# Tuning a minibinder against a PIN domain protein

The target is a PIN domain-containing protein from the Terrabacteria group, and the sequence used here may be just one domain of it.

Target sequence: MKALVDTCIIVDFLQAREPFAESARAVLRAAAAELCLCCITAKSATDIYYLTHRCTHNDKESRSKLEQLLSIVGMLDSAADDVLRAIPSEVSDFEDAVMIETAVRSGMDCIITRNTKDYARSVIPVYTPEQFVQLLEQEG

Starting design: SNMNFSERKLKALIFLLGVSIQSLAKKLEKAKGKDPKVRAKLEEEIKEEKEYLKILEEIQKRNQ

Co-folded model of the target and the binder:
């Protein structure tokens, strides 16, 4: 199963943000164990760097944390076509619309996010971290 | 798979363990002034994970 992981889940993981950190860690643990293929987008990688750097105030440390993350998750290209297809989309949040288009173009099976209701218009399945881990336990 | 696969898994385990220790430390801080049994359990978990992290980091250093 191939899943696109929303930036907020990665931040929950990296910054140990309660009460979300435990479920975010469960997703990343499953990815590290190769029970699934979890990916972020190249666009998300820049956001993750920025948010990490705001906490560390250190370029080398922030790049190191991103590199360590990429030992667990794959990275998908962010393409101009994702943005172009997102513009006419009925998905209310534009960044979410772009993420859905990236996921569809890249052949992801689902999206993992805390805000599944915001993705009601998604053409692919959307799970919370908890729902995704539960799905993996049932499938295999 | 080969030694590169094992090295990638070791790197991932070290990273995951570091984040786990950070989470436990936050839980311990929030438990300040709470049930001593809860705090002692968290302290023991942190100690155990730190010892394991040290071992994994030593293995990684030797493989480099």
């Amino acid at each position: 199963m191939k899943a696109l992981v929303d930036t907020c889940i990665i931040v929950d993981f990296l910054q140990a943000r309660e009460p979300f950190a435990e479920s975010a860690r469960a997703v990343l643990r499953a990815a590290a164990a190769e029970l699934c293929l979890c990916c972020i987008t190249a666009k998300s990688a820049t956001d993750i760097y920025y948010l990490t750097h705001r906490c560390t105030h250190n370029d080398k440390e922030s790049r190191s944390k991103l590199e360590q993350l990429l030992s667990i998750v794959g990275m998908l290209d962010s393409a101009a076509d994702d943005v172009l297809r997102a513009i006419p989309s009925e998905v209310s949040d534009f960044e979410d619309a772009v993420m859905i288009e990236t996921a569809v173009r890249s052949g992801m099976d689902c999206i993992i996010t805390r805000n599944t209701k915001d993705y009601a218009r998604s053409v692919i399945p959307v799970y919370t971290p908890e729902q995704f881990v539960q799905l993996l336990e049932q499938e295999g | 798979s080969n030694m590169n696969f094992s090295e990638r898994k070791l790197k991932a385990l070290i990273f995951l363990l570091g984040v786990s220790i950070q989470s436990l430390a936050k839980k311990l801080e929030k438990a300040k002034g709470k049930d001593p049994k809860v705090r002692a359990k968290l302290e023991e978990e942190i100690k155990e994970e730190k010892e394991y992290l040290k071992i994994l980091e030593e293995i990684q250093k030797r493989n480099q």

The starting design is a 64-residue helical minibinder whose first helix mixes hydrophobic residues with lysines and arginine. It has no reliable placement on the target, so no contacts can be assigned to it. All structures here are computer models, and all effects on binding are predicted from them rather than measured.

Each variant is built from, and compared with, the best design so far, called the baseline. Substitutions always refer to the binder.

1. K9D/V19A is a poorer predicted binder than the starting design. Both substitutions are in the first helix, where one reverses a positive charge and the other trims a branched hydrophobic side chain to a methyl group. Neither design settles on the target, so contacts cannot explain the loss.

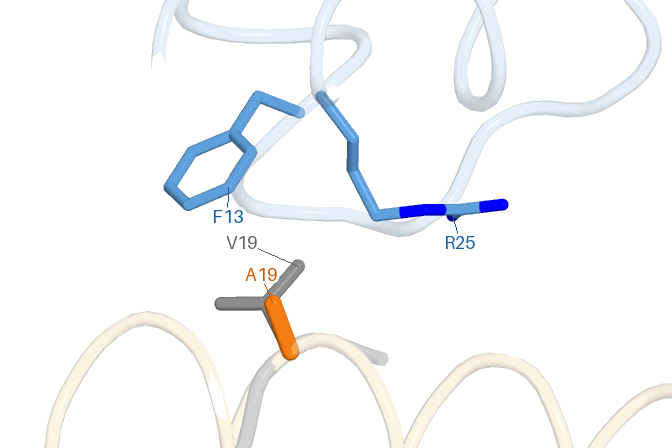
V19A with target F13 and R25; in the close-ups, the old side chain is gray, the new one orange and the target's residues blue. The close-ups each come from a single predicted structure, whose polar contacts are dashed; some don't hold up in repeat predictions, and the text doesn't count them.

2. F5I/K9L leaves predicted affinity about the same. Early in the first helix, an aromatic ring becomes a smaller branched group and a lysine gives way to leucine. The extra hydrophobic residue does not bring a defined binding position.

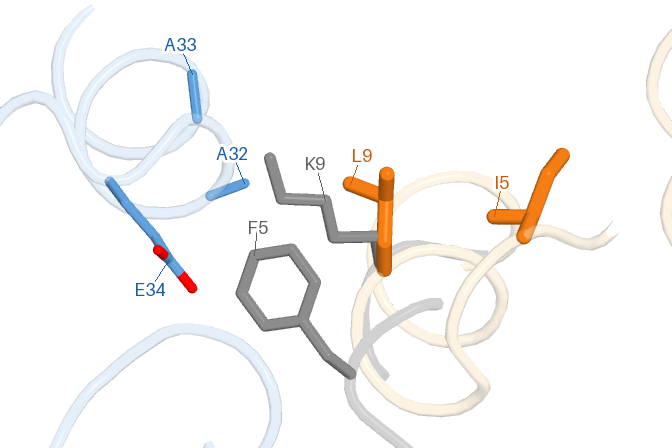
K9L and F5I with target A32, A33 and E34.

3. K11L/K26E is expected to reduce affinity. The first helix loses two positive charges and gains a negative one. That shift may suit the target less well, but there is no dependable interface to test the idea against.

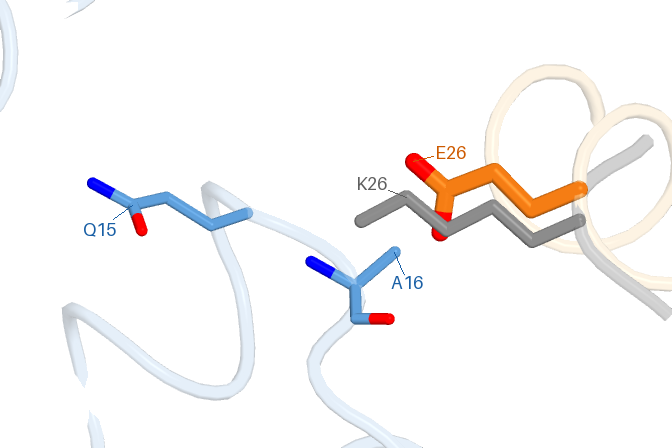
K26E with target Q15 and A16.

4. With F5M/F15Q, predicted binding is essentially unchanged. Two first-helix phenylalanines become flexible side chains, one hydrophobic and one polar, and placement stays uncertain. This suggests that neither ring is doing much for the starting design.

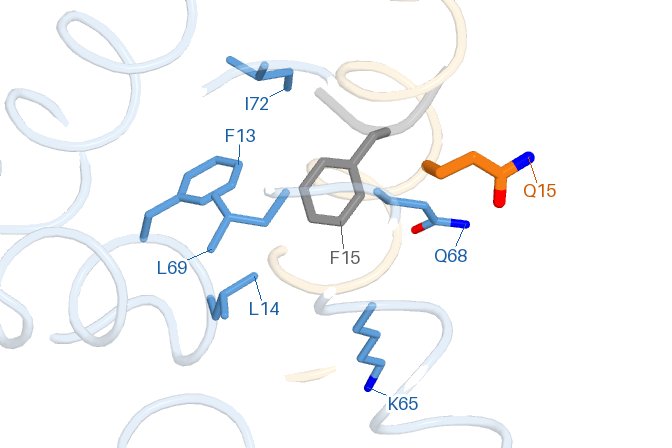
F15Q with target F13, L14, K65, Q68, L69 and I72.

5. K9F/V19L makes a poorer predicted binder. Both substitutions add hydrophobic bulk to the first helix without anchoring it. Shrinking and enlarging binder V19 have now each accompanied a loss, though both times K9 changes too.

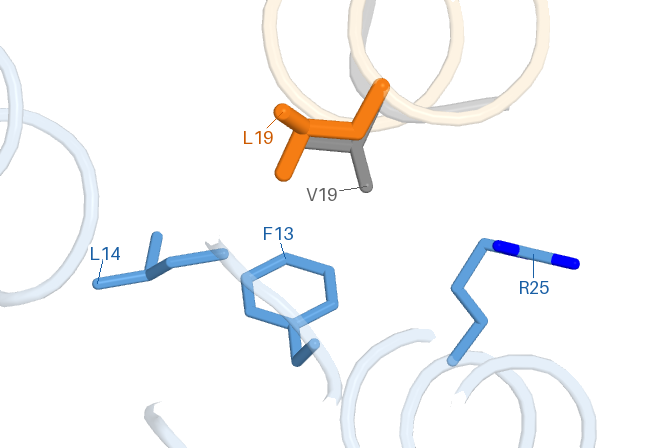
V19L with target F13, L14 and R25.

6. R8Y/F15M has little effect on expected affinity. In the first helix, a charged arginine becomes an aromatic tyrosine and a rigid ring becomes a pliable methionine. No trustworthy contacts emerge, and the starting design remains the baseline.

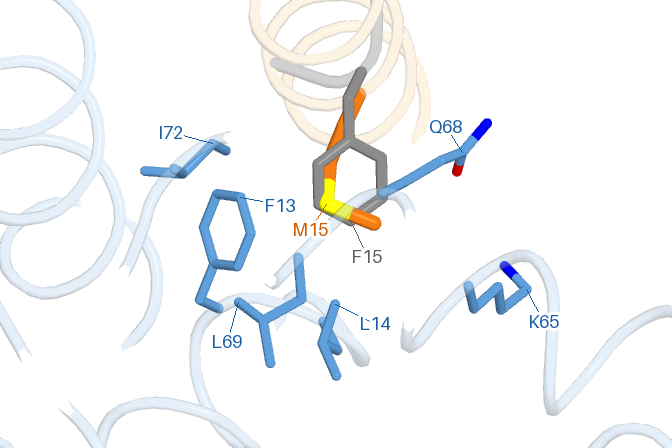
F15M with target F13, L14, K65, Q68, L69 and I72.

7. A12I/K26T is expected to reduce affinity. Isoleucine and threonine both branch next to the backbone, which helices generally accept less readily than alanine or lysine. A less stable first helix is one possible cause, although the unresolved complex offers no evidence for it.

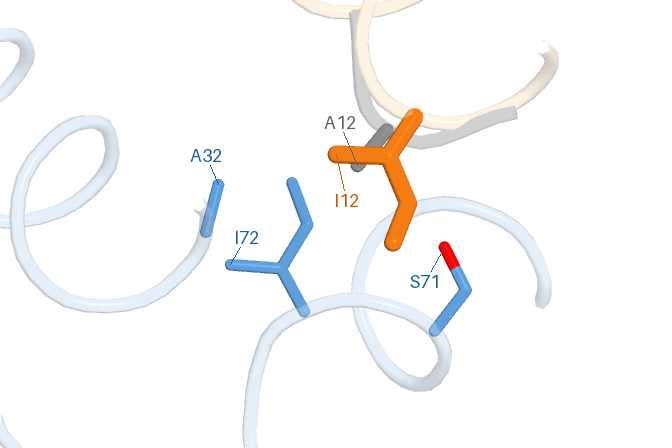
A12I with target A32, S71 and I72.

8. S23E/V38R is a poorer predicted binder. It replaces a small serine with an acid in the first helix and a valine with a long, basic side chain in the second. Without a settled interface, either new charge could be responsible.

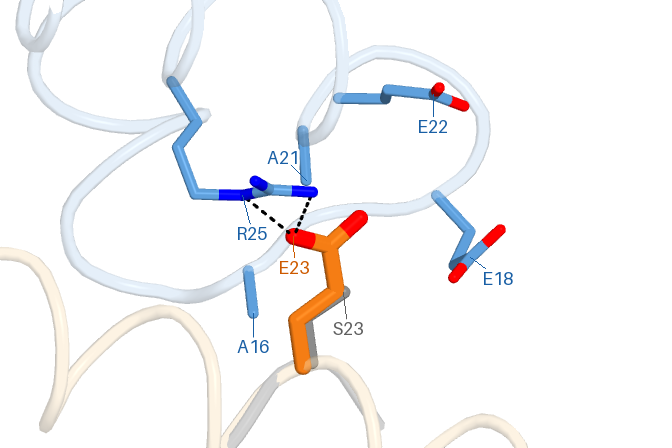
S23E with target A16, E18, A21, E22 and R25.

9. R8K/A40K is predicted to bind about as well as the baseline. Binder position 8 keeps its positive charge in a slightly shorter form, while the second helix gains a lysine. The binder's location remains undefined.

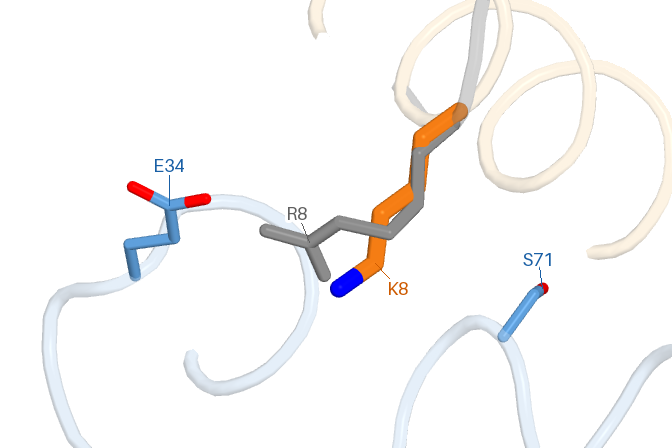
R8K with target E34 and S71.

10. F5S/A12W is expected to reduce affinity. The first helix loses a ring at position 5 and gains the largest side chain at position 12. No contacts are available to explain this, but it is the second loss involving something bulkier than binder A12.

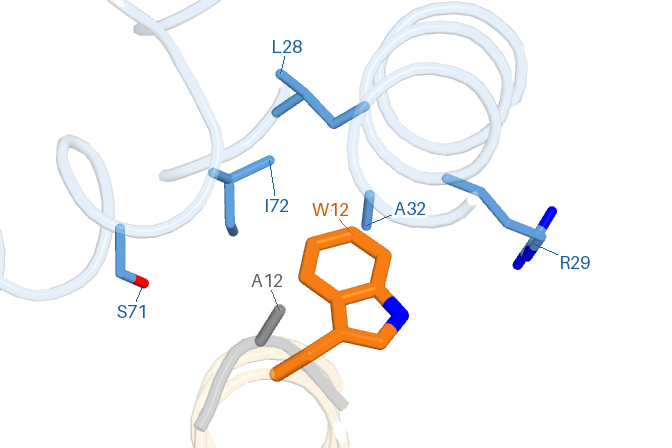
A12W with target L28, R29, A32, S71 and I72.

11. R8F/K9Y yields a poorer predicted binder. Two neighboring positive charges in the first helix become aromatic rings, again without a clear placement. Each charge is removed separately in variants 2 and 6 at little overall cost, so the trouble may be losing both, or having a ring at position 9.

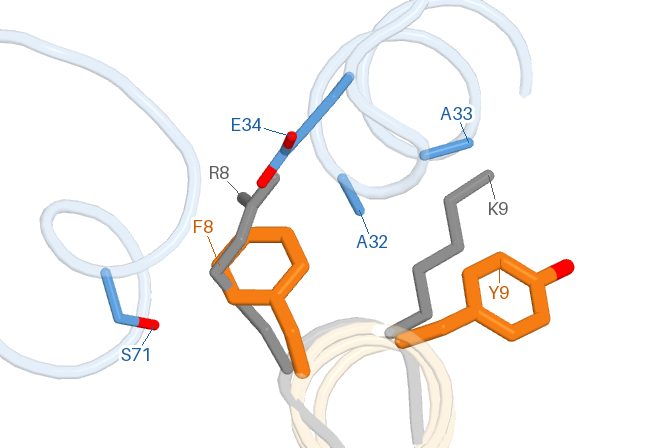
R8F and K9Y with target A32, A33, E34 and S71.

12. S20A/S23E is expected to reduce affinity. Two first-helix serines lose their hydroxyls, one becoming alanine and the other glutamate. The interface is still unresolved, but S23E now appears in two losses with different partners, which casts suspicion on it.

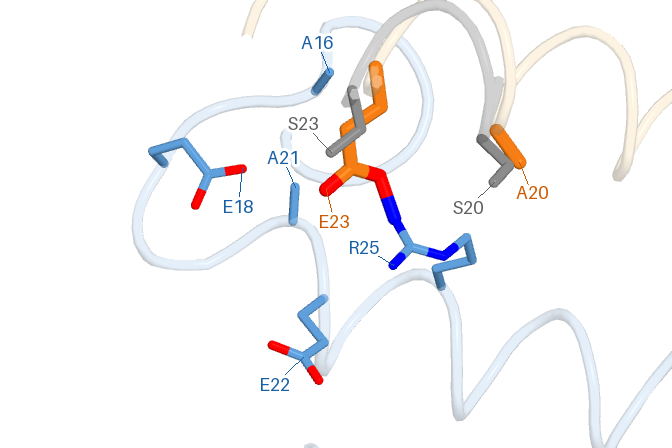
S23E and S20A with target A16, E18, A21, E22 and R25.

13. A12V/Q22D is a poorer predicted binder, with no reliable contacts to say why. The first helix gains a branched side chain and a short acid. All three larger replacements for binder A12 have fared badly, hinting at a need for a small residue, although none is tested alone.

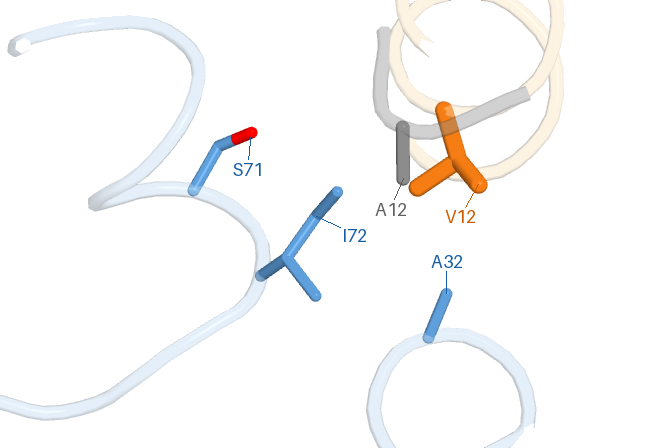
A12V with target A32, S71 and I72.

14. F5W/S20A leaves expected affinity roughly where it was, and the placement just as uncertain. Binder position 5 seems to tolerate several hydrophobic shapes. S20A also appears harmless here, strengthening the inference that S23E is the problem in variant 12.

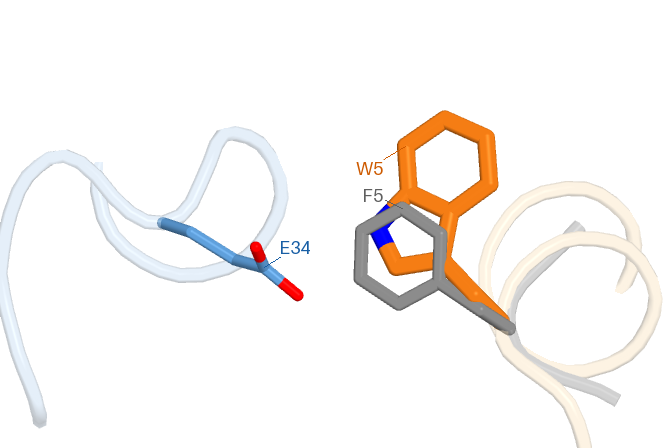
F5W with target E34.

15. L16M/K27T is expected to reduce affinity. A branched leucine in the middle of the first helix becomes a more flexible methionine, and a lysine farther along becomes threonine. With no defined contacts, their effects cannot be separated, and the starting design stays the baseline.

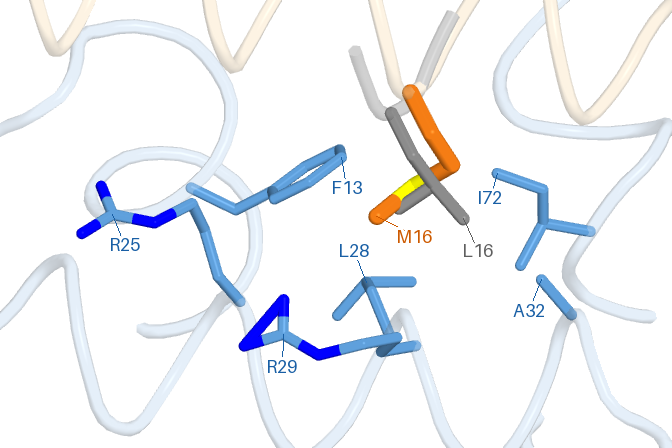
L16M with target F13, R25, L28, R29, A32 and I72.

16. F15L/Q22L is a far better predicted binder, and the design now takes a definite position with its first helix against the target. Binder L15 nestles among target F13, L14, Q68 and L69, a largely hydrophobic patch formed by helices. Binder L22 rests against target Q15 and A16, where a helix gives way to a loop. Leucine plausibly fits the first patch better than a broad phenylalanine or the flexible glutamine and methionine tried earlier, while L22 may add nonpolar contact farther along. The two substitutions share the credit, and both enter the new baseline.

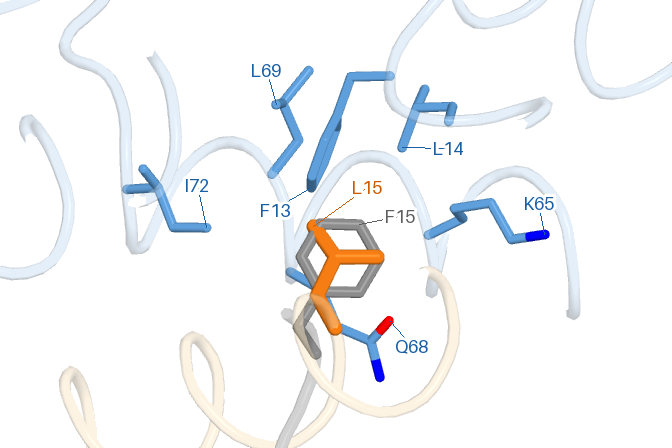
F15L with target F13, L14, K65, Q68, L69 and I72.

17. K9G/K26I is expected to reduce affinity sharply, and the defined placement disappears. In the baseline, binder K9 only grazes target A32 and E34, whereas binder K26 hydrogen bonds to the backbone of target Q15 and A16 and lies against A16. An isoleucine side chain cannot make those bonds, and neither glutamate nor threonine in the earlier losses offers lysine's long-reaching amine. Glycine may also loosen the helix, so the blame remains shared. Neither substitution is kept.

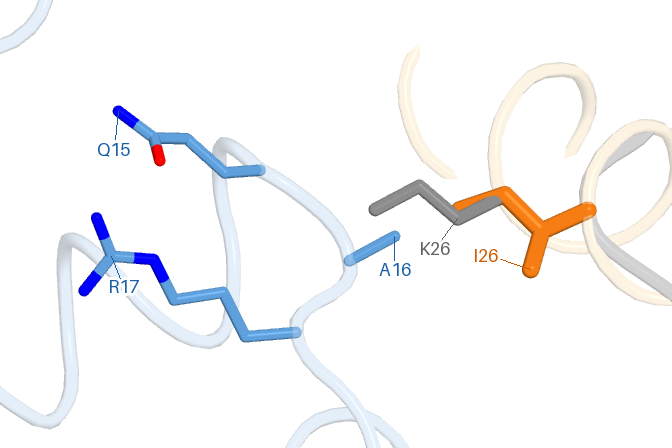
K26I with target Q15, A16 and R17.

18. R8K/L15F is a far poorer predicted binder that no longer sits reliably on the target. Baseline R8 forms a salt bridge with target E34 and touches target S71, while binder L15 occupies the hydrophobic patch. Since R8K keeps the charge and seems tolerated in variant 9, the restored phenylalanine is the likelier cause, though that earlier design had no settled interface to lose. Binder L22 is still present and does not rescue the variant, so the baseline stands.

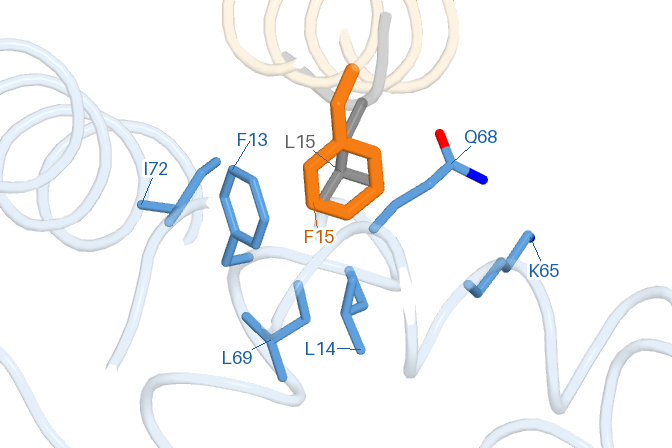
L15F with target F13, L14, K65, Q68, L69 and I72.

19. K11M/G18E is expected to enhance affinity and becomes the baseline. Binder position 11 trades a salt bridge with target E67 for methionine packing along target E67, Q68 and S71. Two helical turns away, binder G18 had no consistent contact, but glutamate there forms a salt bridge with target K65 and a hydrogen bond to target Q68. Elsewhere, binder K9 gains a hydrogen bond to the backbone of target A32, and binder L15 now also touches target K65. These additions presumably outweigh the lost bridge, and replacing glycine may steady the helix, but neither substitution is isolated.

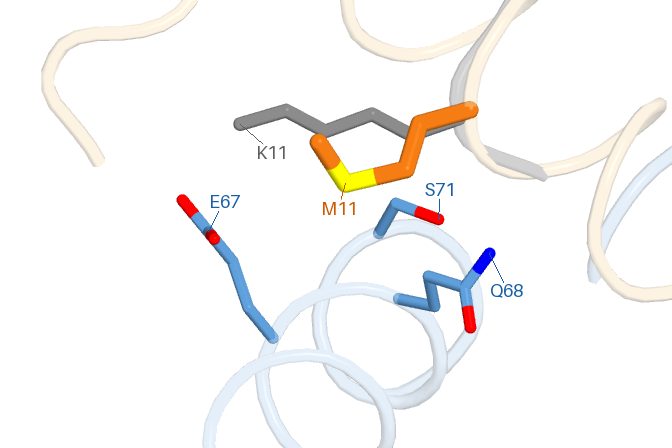
K11M with target E67, Q68 and S71.

The best design overall is variant 19, which carries K11M/F15L/G18E/Q22L and is a far better predicted binder than the start.

Final design: SNMNFSERKLMALILLLEVSILSLAKKLEKAKGKDPKVRAKLEEEIKEEKEYLKILEEIQKRNQ

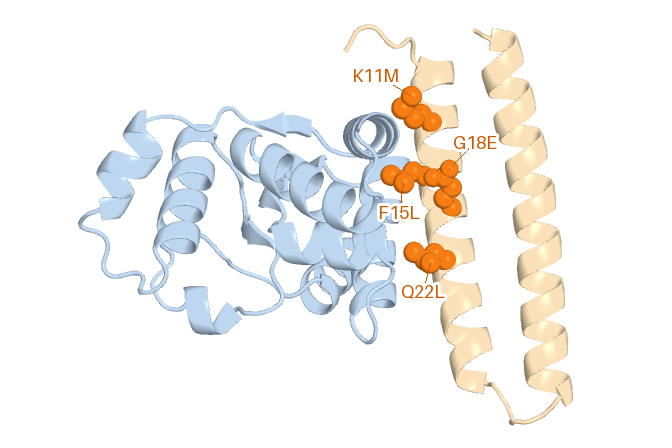
The whole final complex, with the target pale blue, the binder pale orange and the side chains that differ from the start as orange spheres.

For this target, the predictions favor a single helix with an aliphatic contact face and polar anchors around it. At its center, binder L15 meets the patch around target F13, L14 and L69. Binder L16 lies against target F13, R29 and I72, and binder V19 against target F13, L14 and R25. Methionine at binder position 11 and leucine at 22 extend this face, while the small binder A12 sits close to target S71 and I72.

Around that core, the favored design has glutamate at binder position 18 to meet target K65 and Q68, serine at 23 to hydrogen bond with target R25, and lysine at 26 to reach the backbone of target Q15 and A16. In the final model, binder K9 supplies the salt bridge to target E34, while binder R8 rests on target S71.

The predictions argue against phenylalanine at binder position 15, larger residues at 12, glutamate at 23, and replacing V19 or K26. Because every variant changes two residues at once, these preferences are inferences from recurring patterns.